# Mutating a minibinder against a DUF2017 domain-containing protein

The starting design is a helical minibinder of 69 residues that rests its third and fourth helices against a DUF2017 domain-containing protein from Crossiella.

Starting design: SEERFRRLLERLVREGASPEEIREAVRGFSRREILMFIRFVMFEYNTQPNAPPRVRRQWMRIIKTLLAL

Target, possibly one domain of the full protein: MIFWDRVDGTIIGYCGADQVEWLRQRLTEFAALIDWRTAQYTTDYPLGTELGLPLPAGPSGEPALEFLLRMNLEEDLPEEARLLWEPDFLAWLREGVDHAVRVLPTDGSPIVLHDNPETLRHWNAVLFNLRVAYAVTWVPEVLLHDELPEPPADLRPRYDHARWLWEAVHSLANFADA

In silico complex, binder last:
């Protein structure tokens, strides 16, 4: 659990050093997922050629990323919209991941954020989308069942981490007073 | 340029432009410019979930109108 407090124009996030290191590793993996997707972009299709921009040619083939992108595009828009939208969105998330990795402490001190709406919105989007990617990858059963049985003992850490991320997203969003 | 797109977006939102007025506002745009403006508005929409609902609805109207061209 991250406990957020507001002090003199800063936001302080309290959590254990092990949780911070776990989060850093997951953010590093998330950055790699984004980089893997953007490396697939090409100018070889009509829109990419027309705009002179590397764009996606189609779905990535990675279920976690496809589910994440679907959750962030609110409307049932034509494929053209996704091709145009995705690169800017992923670039924005990637910048947020870089910022988060930079500000995460290495010595057990708290997380320190500037108390401004853009920073908080960016962090919340990073945590939200990290949670989605984590859940789809490691605990997809959580997404598929109306009532969940008690997790097997060897999978309990994954369920606990998914819950921790969910709580972190909600606590930051509620605290940021969006 | 981004400044041109931002001023146009602000005007179309402030005035509550109809689909017809949106089409008129971009009449002189090349297809490339229309696609780039769609990208600009989609970025605003998706990175500002807490913008006023009226503004968000207008952004989506612009996106859908331009995609239909």

Helix 3 supplies most of the interface, running from the target's E50 and L51 past L84, W85 and D88 to W92 and R121. Helix 4 lies along the acidic stretch around the target's E74 and E75 and reaches P78 and A81. All structures and outcomes here are computed rather than measured, with each effect judged by comparing predicted interfaces. Each mutant is built on the best design so far, called the reference, and compared with it.

## Q48→N

The binder's Q48 sits in the loop after helix 3 and only grazes the target's R121. With asparagine there, predicted binding is about unchanged, and the starting design stays the reference. N48 still brushes R121. The neighboring T47 loses its backbone hydrogen bond to that arginine, which suggests the bond contributes little.

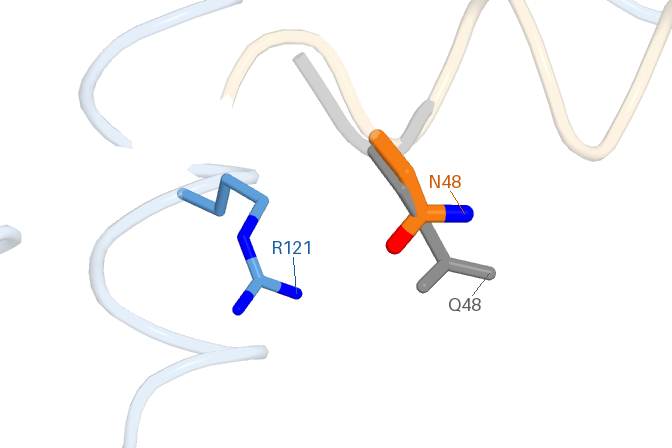
Q48→N beside the target's R121, with the old side chain in gray, the new one in orange and the target in blue. These views use one predicted model apiece and draw its polar contacts as dashes; a bond that most other predictions lack is treated as absent in the text.

## L67→H

L67, near the end of helix 4, rests against the target's P78 and A81. The histidine mutant is expected to lose a great deal of affinity and is dropped. It has no reliable placement on the target, so its contacts cannot be read, but a polar ring is plausibly a poor substitute for leucine against these small nonpolar residues.

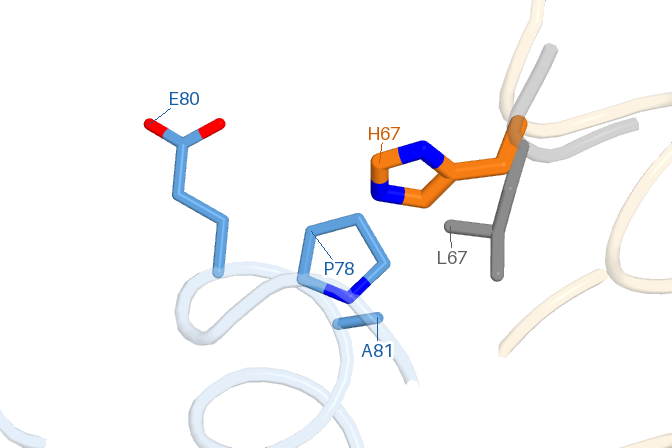
L67→H with the target's P78, E80 and A81.

## M42→L

M42, in helix 3, lies against the target's A81 and W85. Leucine here is predicted to be neutral for binding, so the reference keeps methionine. L42 holds both contacts, suggesting that either medium-sized hydrophobic side chain will serve. On helix 4, M60 and K64 shift from the target's E75 to E74 and D76, respectively.

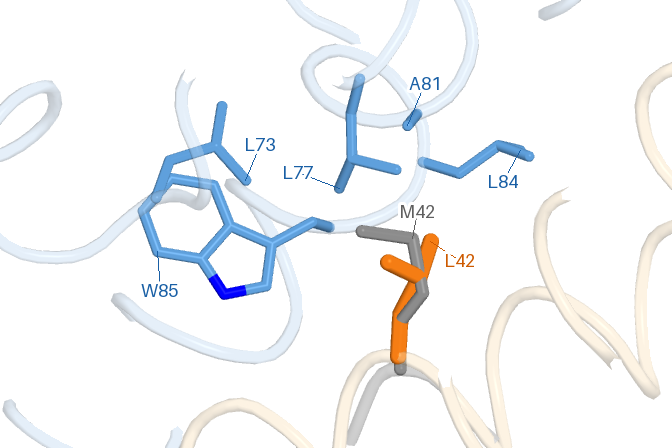
M42→L among the target's L73, L77, A81, L84 and W85.

## T47→W

At the end of helix 3, T47 touches the target's W92 and hydrogen-bonds through its backbone to R121. Upon mutation to tryptophan, the complex is predicted to form less readily, and threonine stays. No dependable bound arrangement emerges; the indole may simply be too large to fit beside the target's own tryptophan.

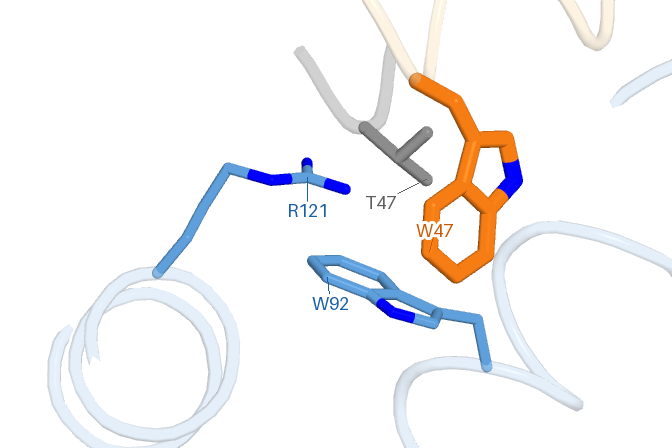
T47→W next to the target's W92 and R121.

## M36→E

M36, in helix 3, leans on the target's L51. With glutamate in its place, the target is expected to be held more tightly, and this mutant becomes the reference.

E36 makes only glancing contact with L51. The binder's M60 moves from the target's E75 to E74, K64 switches its salt bridge from E75 to D76, and L67 leaves A81. These contacts do not explain the gain, particularly as the same M60 and K64 shifts accompany the neutral M42→L.

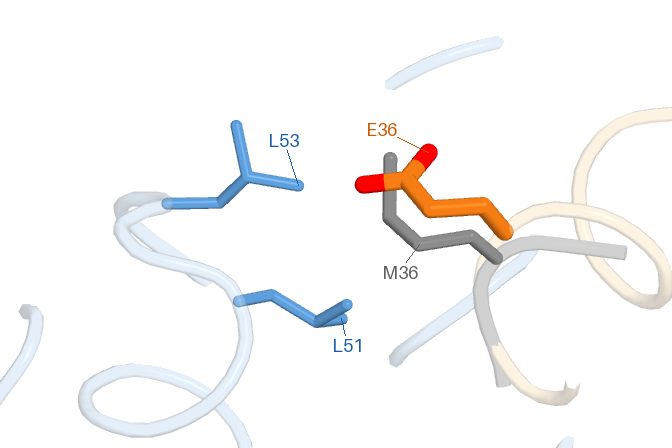
M36→E near the target's L51 and L53.

## L67→I

In the new reference, the binder's L67 contacts the target's P78. Against that reference, the computed binding outcome for isoleucine is a loss, and leucine stays. I67 reaches both P78 and A81, but the binder's I38 comes off the target's L84, and T47 loses its backbone bond to R121. Hydrophobicity alone seems insufficient: branching next to the backbone may alter how the helix sits.

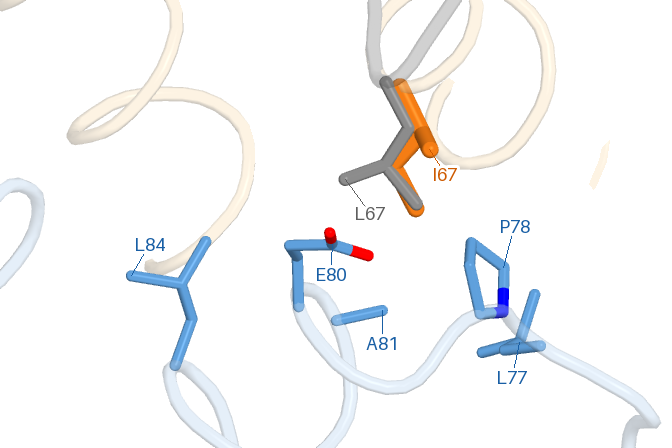
L67→I with the target's L77, P78, E80, A81 and L84.

## R39→K

R39, midway along helix 3, lies across the target's L53 and L84 and forms a salt bridge with D88. For the lysine mutant, predicted binding deteriorates sharply, and arginine is retained. The mutant cannot be placed with confidence. Since lysine keeps the charge, the site probably depends on arginine's reach or on its flat guanidinium group, which can offer a carboxylate paired hydrogen bonds.

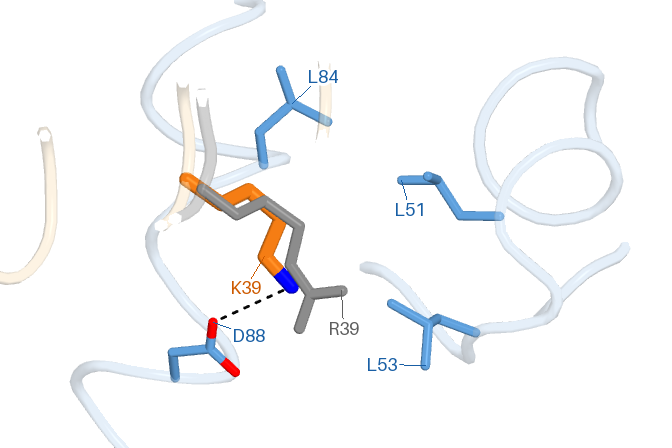
R39→K among the target's L51, L53, L84 and D88.

## R31→N

Early in helix 3, R31 rests on the target's E50 and pairs with its charge. The asparagine mutant is predicted to lose much of its affinity and is set aside. N31 hardly reaches E50, while the binder's I38 and R39 lose contact with the target's L84 and L53, respectively. The salt bridge likely anchors this end of the helix, which a short neutral amide cannot do.

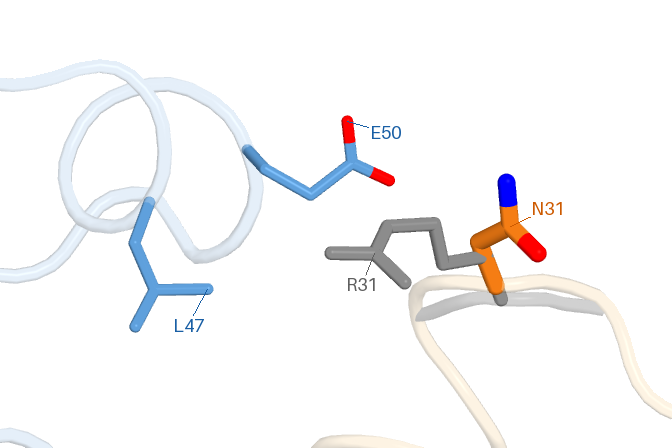
R31→N beside the target's L47 and E50.

## M60→K

M60, in helix 4, sits against the target's E74 and L77. Lysine is computed to be unfavorable for binding and is not kept. K60 stays on L77 and forms a salt bridge with D76, while the binder's R39 slips off the target's L53. The new ion pair may not repay the cost of partly burying a charge where methionine was.

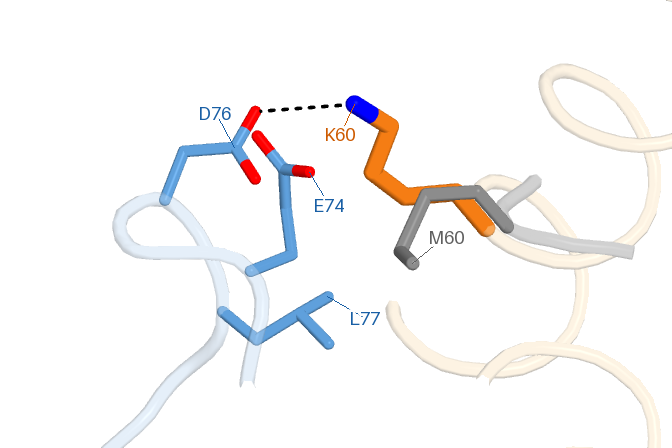
M60→K with the target's E74, D76 and L77.

## L67→Y

Here tyrosine replaces the helix 4 leucine that touches the target's P78. The complex is predicted to form far less readily, so the reference stands. Y67 contacts the target's P78, E80 and A81 and hydrogen-bonds to the backbone of the latter two, but the binder's I38 loses the target's L84. Taken with histidine and isoleucine, this suggests that leucine's shape matters more than added contacts.

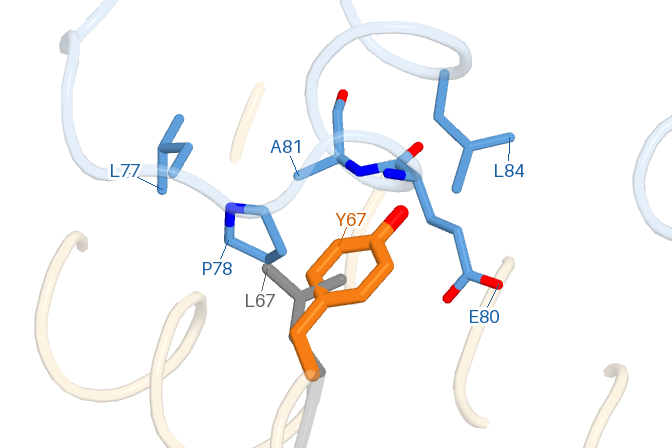
L67→Y with the target's L77, P78, E80, A81 and L84.

## F43→P

F43, in helix 3, lays its ring against the target's D88 and W92. With proline there, the target is expected to be held much more weakly, and the mutation is discarded. There is no trustworthy complex to inspect. Proline both removes the ring and interrupts helical hydrogen bonding, and either could account for the loss.

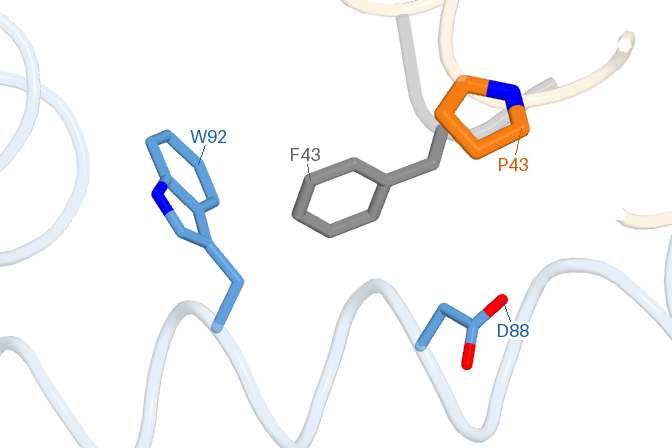
F43→P next to the target's D88 and W92.

## I63→E

I63, in helix 4, only skims the target's L77. Relative to the reference, glutamate gives a loss in predicted binding and is not adopted. E63 lands near the target's E74, the binder's Y45 loses its hydrogen bond to that residue, and M60 comes away from both E74 and L77. Repulsion between the carboxylates probably unsettles the fit along this loop.

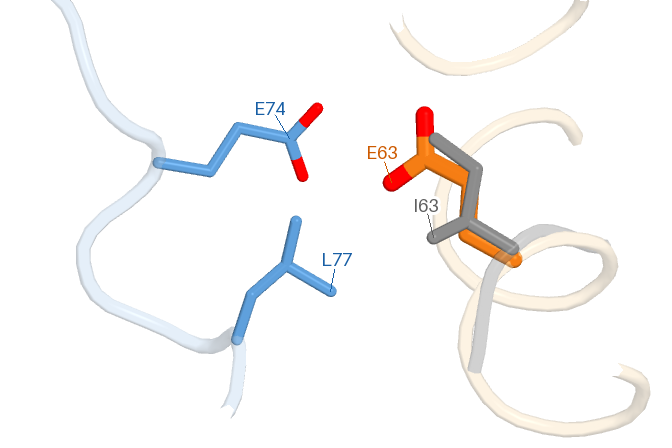
I63→E near the target's E74 and L77.

## K64→R

K64, in helix 4, forms a salt bridge with the target's D76 and rests on L77. For the arginine mutant, modelled binding stays much the same, and lysine remains. R64 makes the same contacts, so either long, positive side chain appears adequate, in contrast to binder position 39.

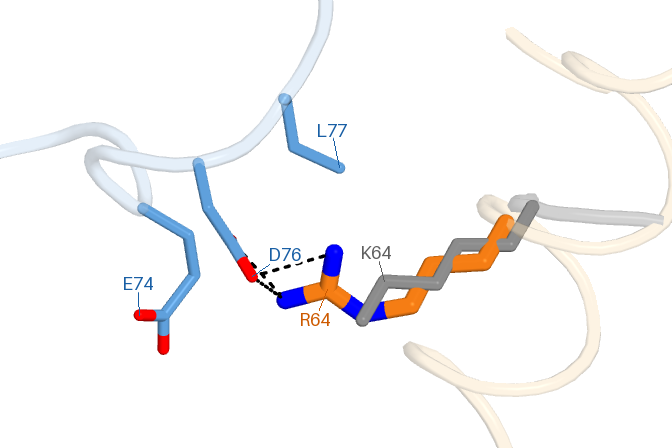
K64→R with the target's E74, D76 and L77.

## L35→H

L35, in helix 3, nestles among the target's L47, E50 and L51. The histidine mutant is expected to have far lower affinity and goes no further. Its position on the target is uncertain. The likely difficulty is burying a polar imidazole against leucines, whose side chains offer it no hydrogen bonds.

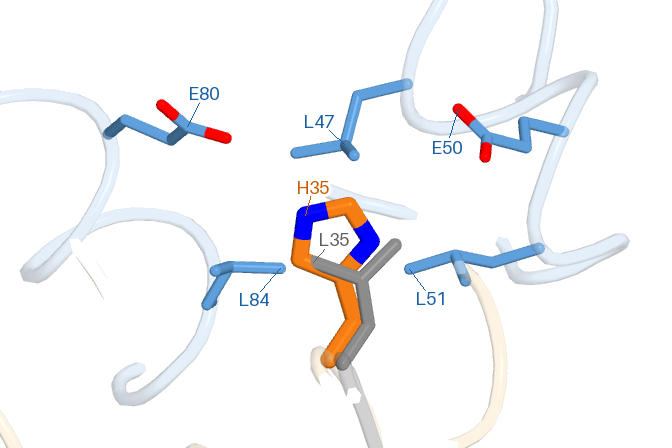
L35→H among the target's L47, E50, L51, E80 and L84.

## R39→N

Asparagine now replaces the helix 3 arginine that spans the target's L53 and L84 and pairs with D88. The mutation is predicted to be strongly unfavorable for binding, leaving the reference as it is. As with lysine, no convincing placement is found. Asparagine lacks both length and charge, consistent with a specific need for arginine.

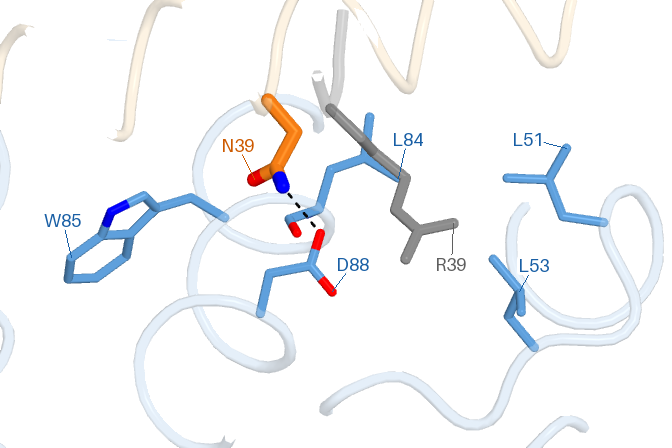
R39→N with the target's L51, L53, L84, W85 and D88.

## N46→L

N46, late in helix 3, touches the target's W85. Upon mutation to leucine, the complex is predicted to form far more readily, and this mutant, which also carries E36, becomes the reference.

L46 contacts the target's N72, L73, W85 and F89. Nearby, the binder's M42 gains the target's L77, Y45 gains L73 and M60 gains E75, although L35 gives up L47, R39 gives up L53 and M42 gives up A81. Leucine probably fills a largely hydrophobic pocket that the polar amide used poorly.

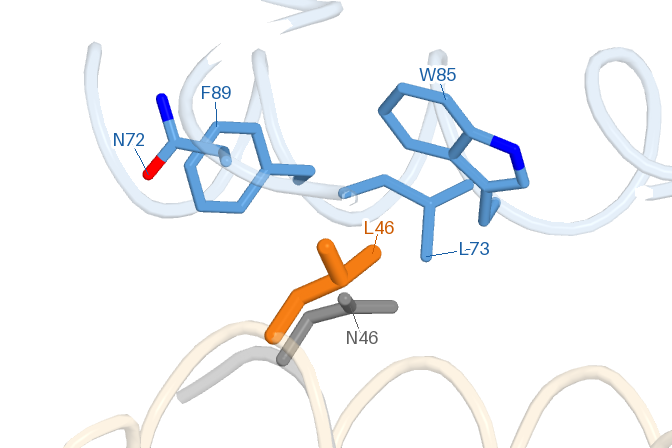
N46→L among the target's N72, L73, W85 and F89.

## M42→W

The binder's M42 now lies against the target's L73, L77 and W85. Should tryptophan replace it, the predicted hold on the target is much weaker, so methionine stays. W42 keeps those partners and adds A81, but the binder's Y45 and L46 both lose the target's L73, and L35 loses L51. Given that leucine was tolerated earlier, excess bulk is the likely problem, with the indole displacing its neighbors.

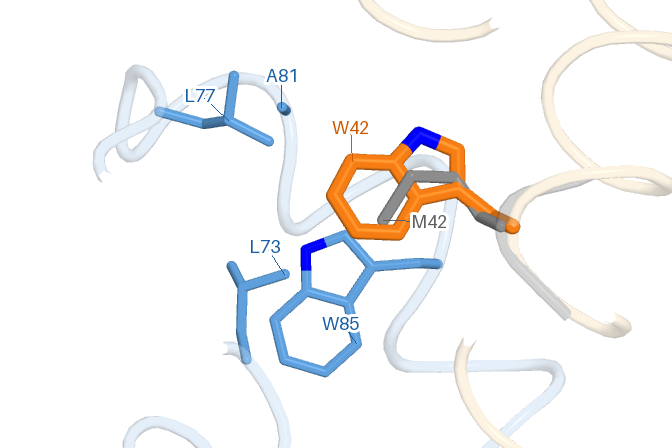
M42→W with the target's L73, L77, A81 and W85.

## M60→Y

In this reference, M60 of helix 4 contacts the target's E75 and L77. The computed binding outcome for tyrosine is a large loss, and it is not carried forward. Y60 touches the target's D76 and L77 and hydrogen-bonds to D76. The binder's K64 moves its salt bridge from E75 to D76, and both K64 and M42 leave L77. As with lysine, a new polar bond seems not to replace methionine's flexible, nonpolar fit.

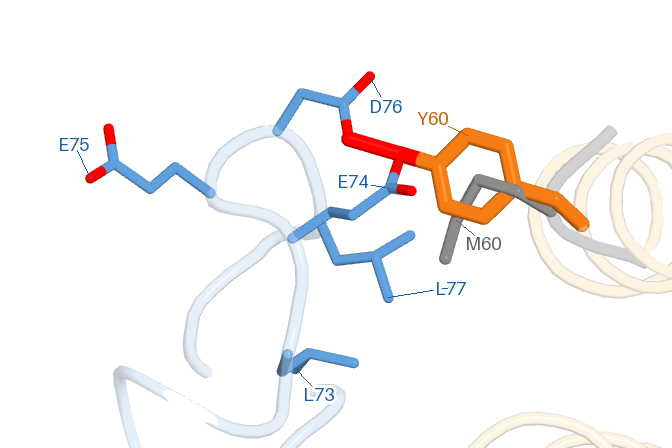
M60→Y beside the target's L73, E74, E75, D76 and L77.

## The final design and what the target wants

The best design carries M36→E and N46→L, and its predicted binding is far better than that of the start, with a confidently modelled interface.

Final design: SEERFRRLLERLVREGASPEEIREAVRGFSRREILEFIRFVMFEYLTQPNAPPRVRRQWMRIIKTLLAL

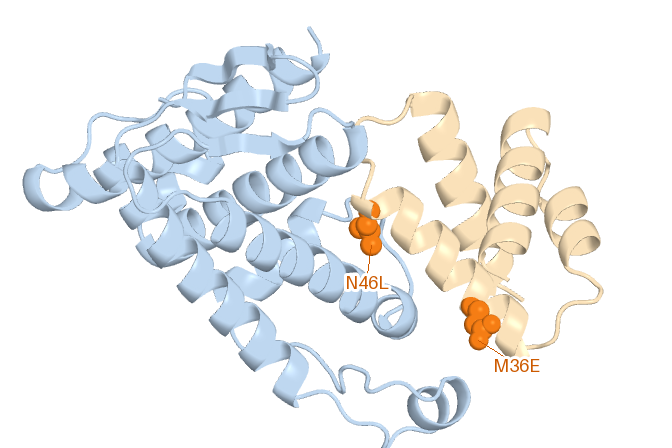
The final complex, with the target in pale blue, the binder in pale orange and the side chains from M36→E and N46→L as orange spheres.

The predictions favor a helix 3 that combines charged anchors with closely fitted nonpolar side chains. Arginines at binder positions 31 and 39 pair with the target's E50 and D88. Leucine at 35 covers the target's L51 and L84, phenylalanine at 43 meets W92, and a medium-sized hydrophobic residue at 42 rests on W85. The largest predicted gain comes from leucine at 46, against the target's L73, W85 and F89. Glutamate is favored over methionine at binder position 36, for reasons the contacts leave open.

On helix 4, the predictions favor methionine at 60 against the target's L77, lysine or arginine at 64 facing the acidic loop, and leucine at 67. They disfavor large rings at binder positions 42, 47, 60 and 67, histidine at 35, proline at 43, lysine at 60, an acid at 63 and shorter replacements for either anchoring arginine. Even conservative exchanges, such as lysine at 39 or isoleucine at 67, cost predicted affinity, so at those positions the target appears to want a particular shape as well as the matching chemistry.